# An antibody Fv against E2F2, substitution by substitution

The starting design is an antibody Fv whose heavy and light chains both rest against the transcription factor E2F2 from Araneoidea, or possibly a single domain of it. Every structure and binding outcome here is computed, and none is measured.

Target sequence: MEIVSGKGVDKPRYDTSLGQLTKKFLKLLSDATDGIINLNAACTRLAVPKRRLYDITNVLEGIGLIQKKSRNNIQYMGRSIFML

Starting design: VH: EVKLHQSGAELVNPGASVKISCKAPGYSITNSIIEWVKQRPGHGLEWIGEILPQYDFINYNEKFKDKATFTADTSSNTAYMQLSSLTSDDSAVYYCAKMSKNYWGQGTTVTVSS VL: DIELTQSPSSMYASLGERVTITCKASQDIRKFLNWFQQKPGKSPKTLIYHADSLFDGVPSRFSGSGSGQDYSLIISSLEFEDMGIYYCLQFLGSPATFGGGTKLELK

Numbering runs sequentially along each chain. The heavy-chain H2 loop lies against a target helix, with Y55 on T22, F57 on L26 and D56 in a salt bridge with K23. Heavy-chain E50 hydrogen-bonds to target Y76 and pairs with R79, part of a loop that both chains touch. Light-chain R30, F32 and L92 cover target D34, Q75 and M77.

Each round is compared with the reference, the best design so far.

## The edges of the site

Is a variant with heavy-chain N to R at position 31 and D to E at position 56 expected to keep, gain or lose binding? It is likely to keep it, and the reference stays. Either residue at 31 only grazes target I63. The longer E56 lies against target K23 without the salt bridge, which suggests that this charge pair is dispensable.

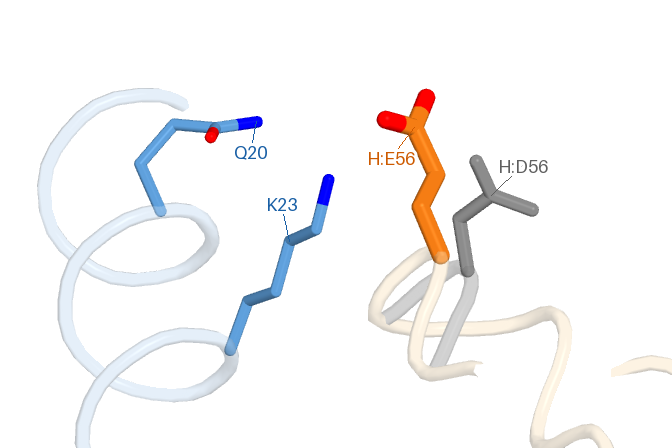
Heavy-chain D to E at position 56 near target Q20 and K23, with the old side chain gray, the new one orange and target residues blue. Each close-up shows one of several predicted models, with close polar atoms joined by dashes; some don't hold up in repeat predictions, and the text doesn't count them.

With heavy-chain N to G at position 31 and light-chain F to Y at position 55, is the Fv predicted to bind more weakly or more strongly? Probably neither, so the reference stands. G31 gives up a marginal touch on target I63, while Y55 keeps an aromatic ring on target I81.

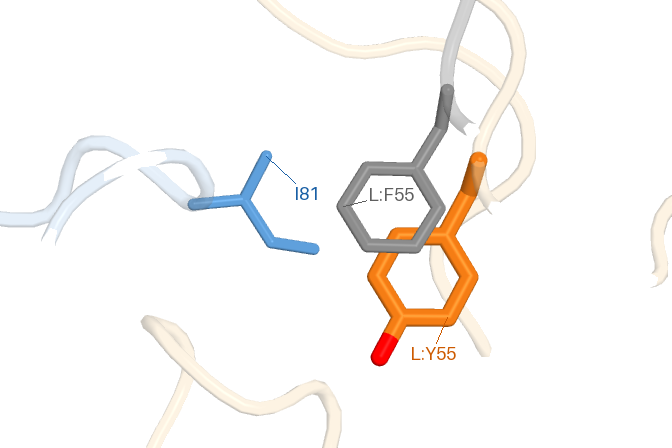
Light-chain F to Y at position 55 beside target I81.

## The light-chain L3 loop and target R79

Would light-chain F to N at position 91 and L to W at position 92 be a gain or a loss? A large predicted loss, with no reliable placement on the target. F91 had rested on target R79 and S80, and L92 on D34. The bulky tryptophan may not fit, but either substitution could be responsible.

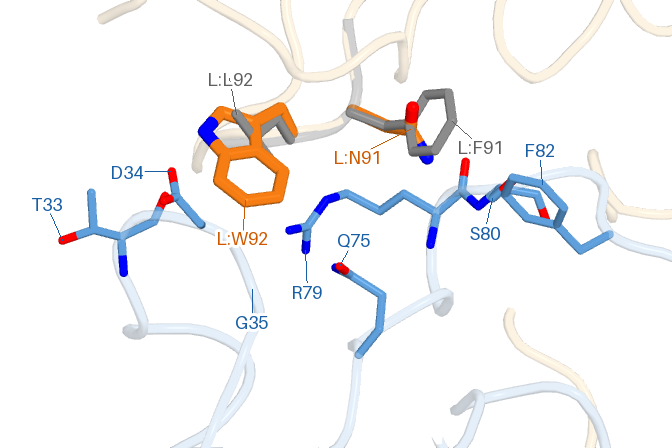
Light-chain F to N at 91 and L to W at 92, laid onto the earlier pose near target D34, R79 and S80.

What happens to computed affinity with light-chain F to S at position 91 and S to L at position 94? Predicted affinity rises, and this variant becomes the reference. S91 still lies against target R79 and now hydrogen-bonds to its backbone, while L94 packs on R79 where serine only brushed it and S30. Heavy-chain L52 gains target L65 and light-chain F32 gains S80, though light-chain H50 leaves F82. A small hydroxyl side chain plausibly lets the loops nest better, but the two substitutions share the credit.

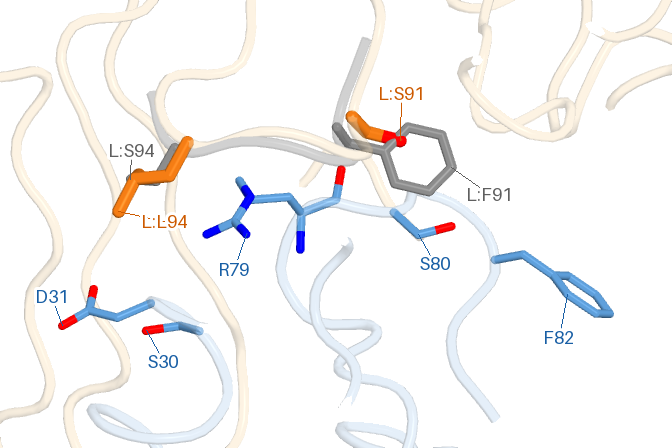
Light-chain F to S at 91 and S to L at 94, with target S30, R79 and S80.

What affinity change is expected from heavy-chain F to Y at position 57 and light-chain S to F at position 91? A large decrease, leaving the pose uncertain. F57 had packed on target L26, K27 and Y76, where an added hydroxyl may be unwelcome. Restoring F91 also removes the serine that bonded to R79, although the starting design docks with phenylalanine there.

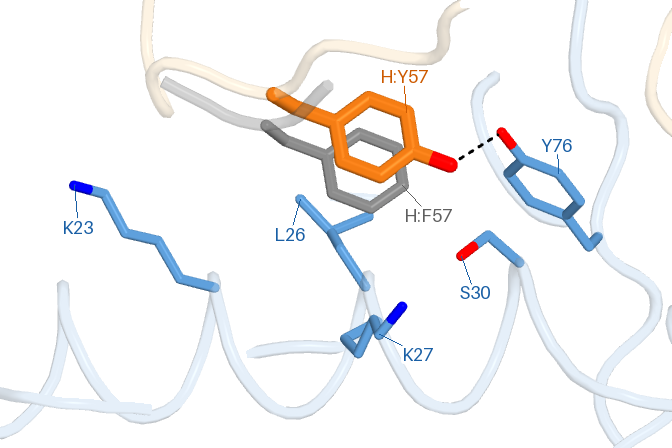
Heavy-chain F to Y at position 57 among target L26, K27 and Y76.

## The heavy-chain H2 loop and the target helix

Are heavy-chain Y to T at position 55 and light-chain R to G at position 30 likely to strengthen binding? No, they are predicted to weaken it, and the Fv takes a different pose. Y55 had covered target G19 and T22, whereas the small threonine just skims K24 and K27. Glycine loses R30's hydrogen bonds to target Q75 and the D34 backbone.

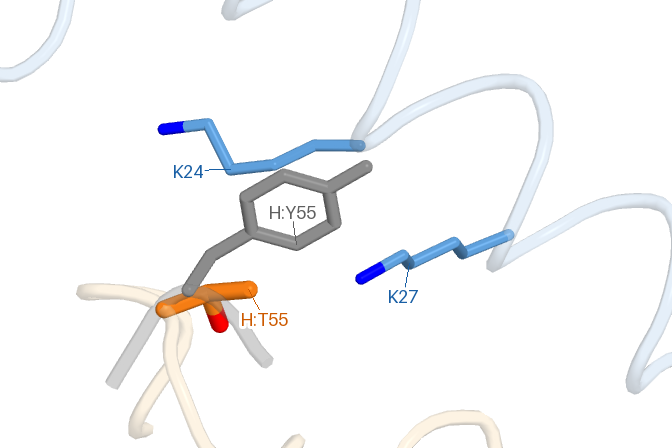
Heavy-chain Y to T at position 55 near target K24 and K27, with the old binder laid onto the new pose.

Is a variant with heavy-chain Y to I at position 55 and light-chain L to D at position 94 expected to keep, gain or lose binding? It is likely to lose some. I55 packs on target L18, T22 and V59 and makes a backbone hydrogen bond with G19, while D94 adds a salt bridge to R79. Yet the pose shifts, and heavy-chain I33 and L52 move from target G78 and L65 toward I63. Attractive new contacts need not improve the whole fit.

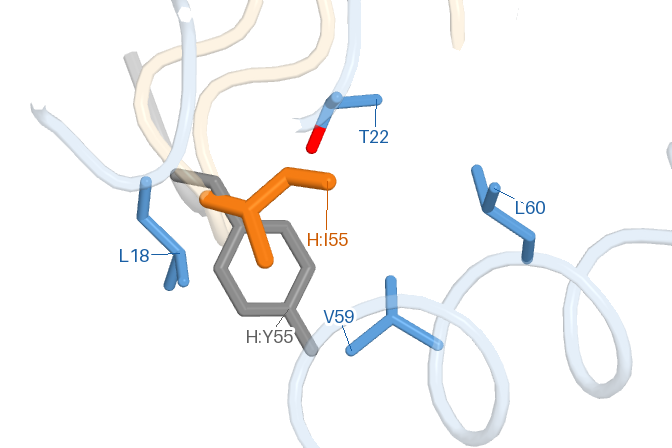
Heavy-chain Y to I at position 55 near target L18, T22 and V59, with the old binder laid onto the new pose.

With heavy-chain F to N at position 57 and N to A at position 59, is the Fv predicted to bind more weakly or more strongly? Much more weakly, most likely, and no dependable pose emerges. N59 made only glancing contacts, so the likelier cause is replacing the ring on target L26, K27 and Y76 with a small polar amide.

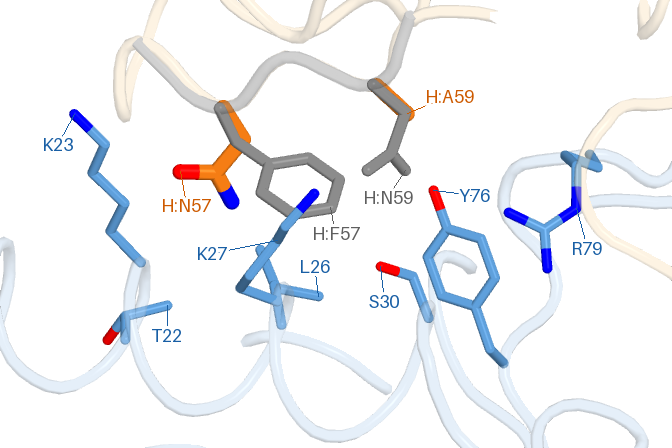
Heavy-chain F to N at 57 and N to A at 59, laid onto the earlier pose near target L26, Y76 and R79.

## The light-chain L1 loop and target Q75

Would light-chain R to Y at position 30 and N to T at position 34 be a gain or a loss? A large computed loss, without a settled pose. Tyrosine lacks the flexible reach and multiple donors with which arginine bonded to target D34 and Q75. The branched threonine may also disturb the spot where N34 met target I81.

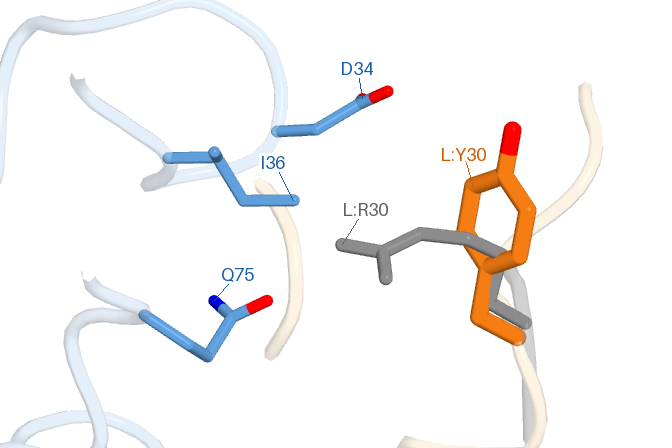
Light-chain R to Y at position 30, laid onto the earlier pose near target D34, I36 and Q75.

What happens to computed affinity with light-chain F to Y at position 32 and Y to L at position 49? Predicted affinity falls. The ring at 32 leaves target Q75 and M77, keeping S80 and reaching R79, while position 49 keeps F82 but trades I81 for M83. Light-chain R30 loses its bond to Q75 and light-chain T46 its contact with I81, so the loosening seems to spread.

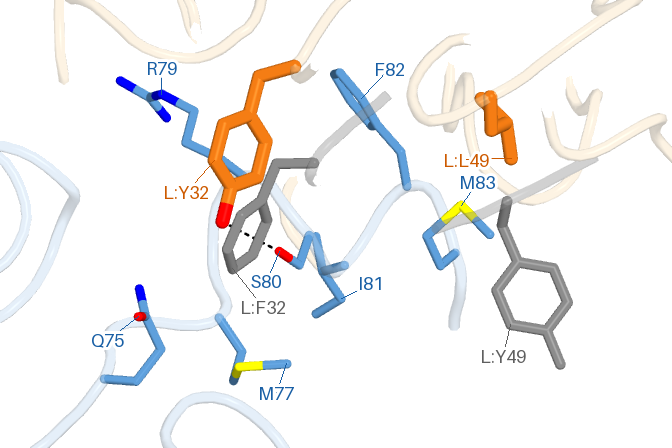
Light-chain F to Y at 32 and Y to L at 49, with target Q75, M77 and R79 to M83.

What affinity change is expected from light-chain R to Q at position 30 and L to D at position 92? A large decrease, with docking left in doubt. Glutamine is shorter than the arginine that reached target D34 and Q75. Aspartate also puts a negative charge where leucine touched the acidic D34, so repulsion is plausible.

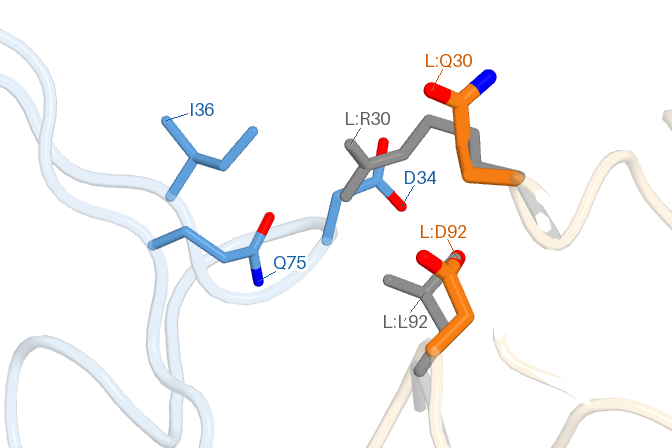
Light-chain R to Q at 30 and L to D at 92, laid onto the earlier pose near target D34 and Q75.

## Across the two chains

Are heavy-chain I to D at position 33 and light-chain G to L at position 93 likely to strengthen binding? No, they are predicted to weaken it greatly, and the model finds no convincing pose. I33 had packed on target L65 and G78, an unpromising place for a charge. G93 bonded to target R79 through its backbone, which a side chain could crowd.

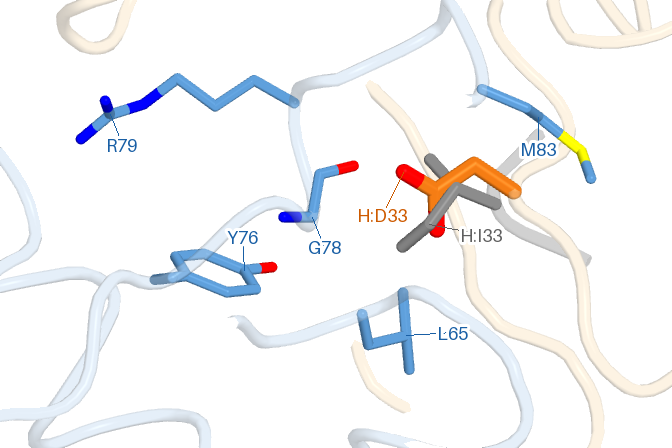
Heavy-chain I to D at position 33 near target L65, G78 and R79.

Is a variant with heavy-chain F to S at position 57 and light-chain G to P at position 93 expected to keep, gain or lose binding? It is likely to lose a great deal, and its placement is uncertain. Serine cannot cover target L26, K27 and Y76 as the ring did. Proline constrains the backbone that bonded to R79.

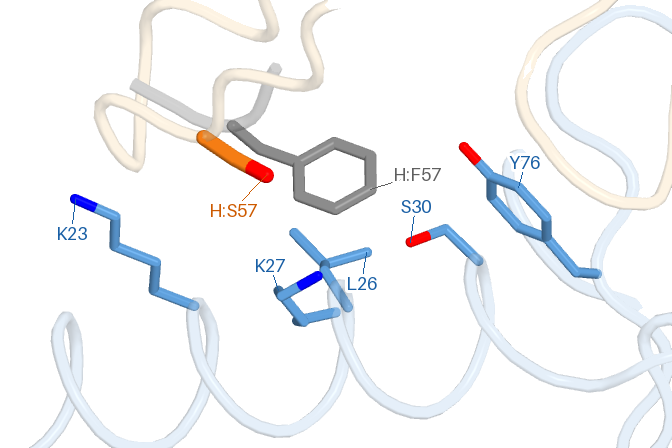
Heavy-chain F to S at position 57 among target L26, K27 and Y76.

With heavy-chain Y to F at position 55 and light-chain L to A at position 92, is the Fv predicted to bind more weakly or more strongly? Much more weakly, most likely. F55 keeps target T22 but exchanges G19 for L60. A92 gives up packing on target D34 and makes a backbone bond to R79. Light-chain R30 gains a salt bridge with D34, but it and F32 both lose Q75. These changes do not fully explain so large a drop.

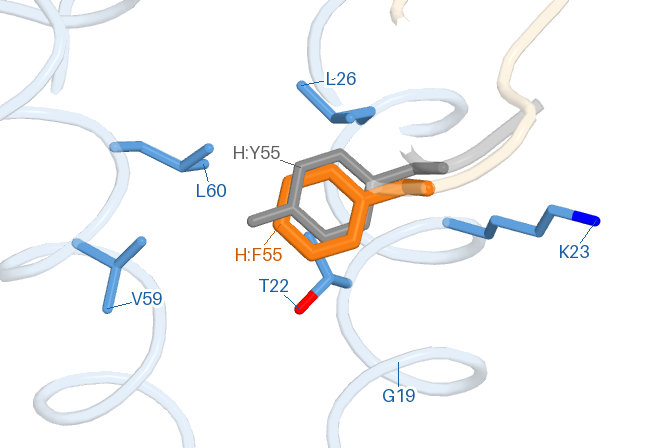
Heavy-chain Y to F at position 55 near target G19, T22 and L60.

Would heavy-chain E to D at position 50 and light-chain F to Y at position 32 be a gain or a loss? A predicted loss. The shorter acid keeps its salt bridge with target R79 but no longer bonds to Y76. Y32 merely grazes Q75, where phenylalanine covered Q75, M77 and S80. Both variants carrying Y32 lose the packing on Q75 and M77, which points to the hydroxyl without isolating it.

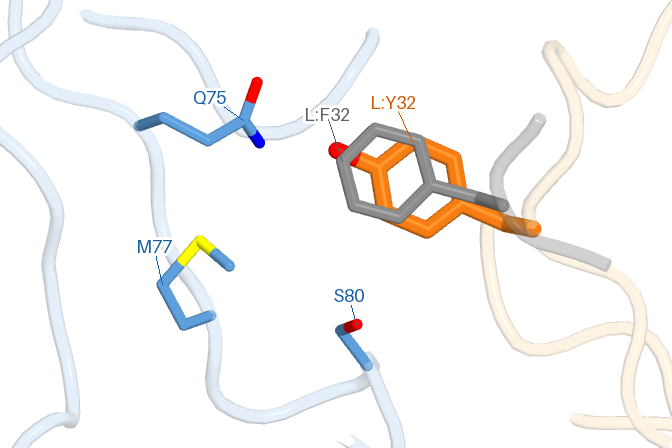
Light-chain F to Y at position 32 beside target Q75, M77 and S80.

What happens to computed affinity with heavy-chain M to D at position 99 and light-chain L to S at position 94? Predicted affinity rises sharply, and this variant becomes the reference. M99 had packed on target I81, whereas D99 touches M83, and the restored S94 still meets R79. Heavy-chain E35 now packs on R79 and I81, and E50 bonds to the R79 backbone, while contacts with I63 and G78 fade. D99 forms no evident salt bridge, so removing methionine may instead let the target loop sink between the chains. Neither substitution is tested alone.

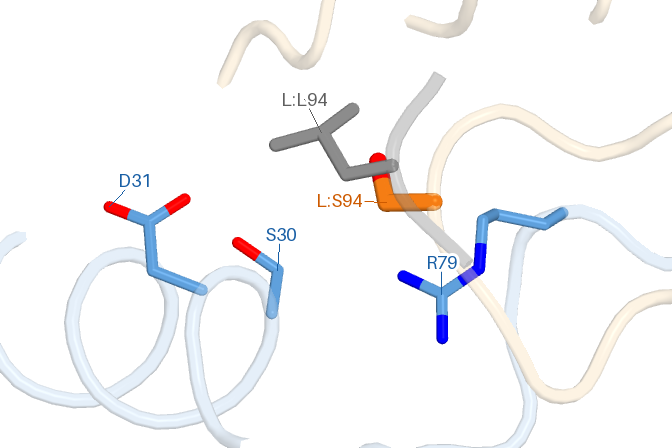
Light-chain L to S at position 94 near target S30, D31 and R79.

What affinity change is expected from heavy-chain F to M at position 57 and N to D at position 59? A large decrease, so the reference stays. The pose shifts, and M57 lies on target G19, T22 and K23 instead of the ring's L26, S30 and Y76. D59, replacing a marginal contact, touches K23 and forms a salt bridge with R79, but heavy-chain E35 and W47 lose their packing on that arginine.

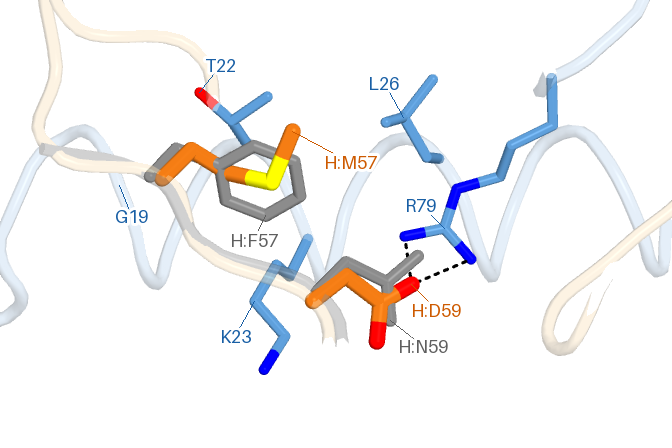
Heavy-chain F to M at 57 and N to D at 59 near target K23, L26 and R79, with the old binder laid onto the new pose.

## What the target favors

The best design overall carries light-chain F to S at position 91 and heavy-chain M to D at position 99. It is predicted to bind far better than the start, with a confidently modelled interface.

Final design: VH: EVKLHQSGAELVNPGASVKISCKAPGYSITNSIIEWVKQRPGHGLEWIGEILPQYDFINYNEKFKDKATFTADTSSNTAYMQLSSLTSDDSAVYYCAKDSKNYWGQGTTVTVSS VL: DIELTQSPSSMYASLGERVTITCKASQDIRKFLNWFQQKPGKSPKTLIYHADSLFDGVPSRFSGSGSGQDYSLIISSLEFEDMGIYYCLQSLGSPATFGGGTKLELK

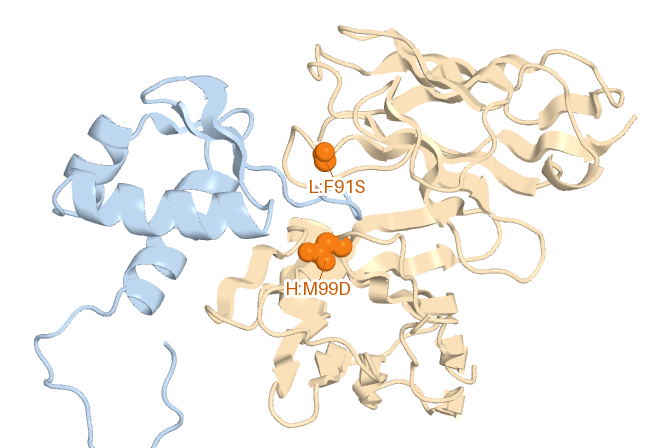
The final complex, with the target pale blue, the binder pale orange and side chains that differ from the start as orange spheres.

The predictions favor a cradle for the target loop from R79 to M83. Light-chain S91 and G93 are small and, with L92, offer backbone bonds to R79, which heavy-chain E50 holds along with Y76. Target I81 sits among heavy-chain W47 and W104 and light-chain F36, L89 and F98, with the short D99 of the heavy chain beside M83.

On the flanks, the predictions favor heavy-chain F57 and Y55 against the helix and a hydrophobic I33 on L65. In the light chain they favor R30 and F32 at target Q75, and L92 at D34. Every variant replacing one of these fares worse, although always with a second substitution. Heavy-chain 31 and 56 and light-chain 55 tolerate the changes tried.

The predictions argue against polar residues at heavy-chain 33 or 57, bulk or proline at light-chain 93, an acid facing target D34, and new salt bridges that come at the cost of the existing packing.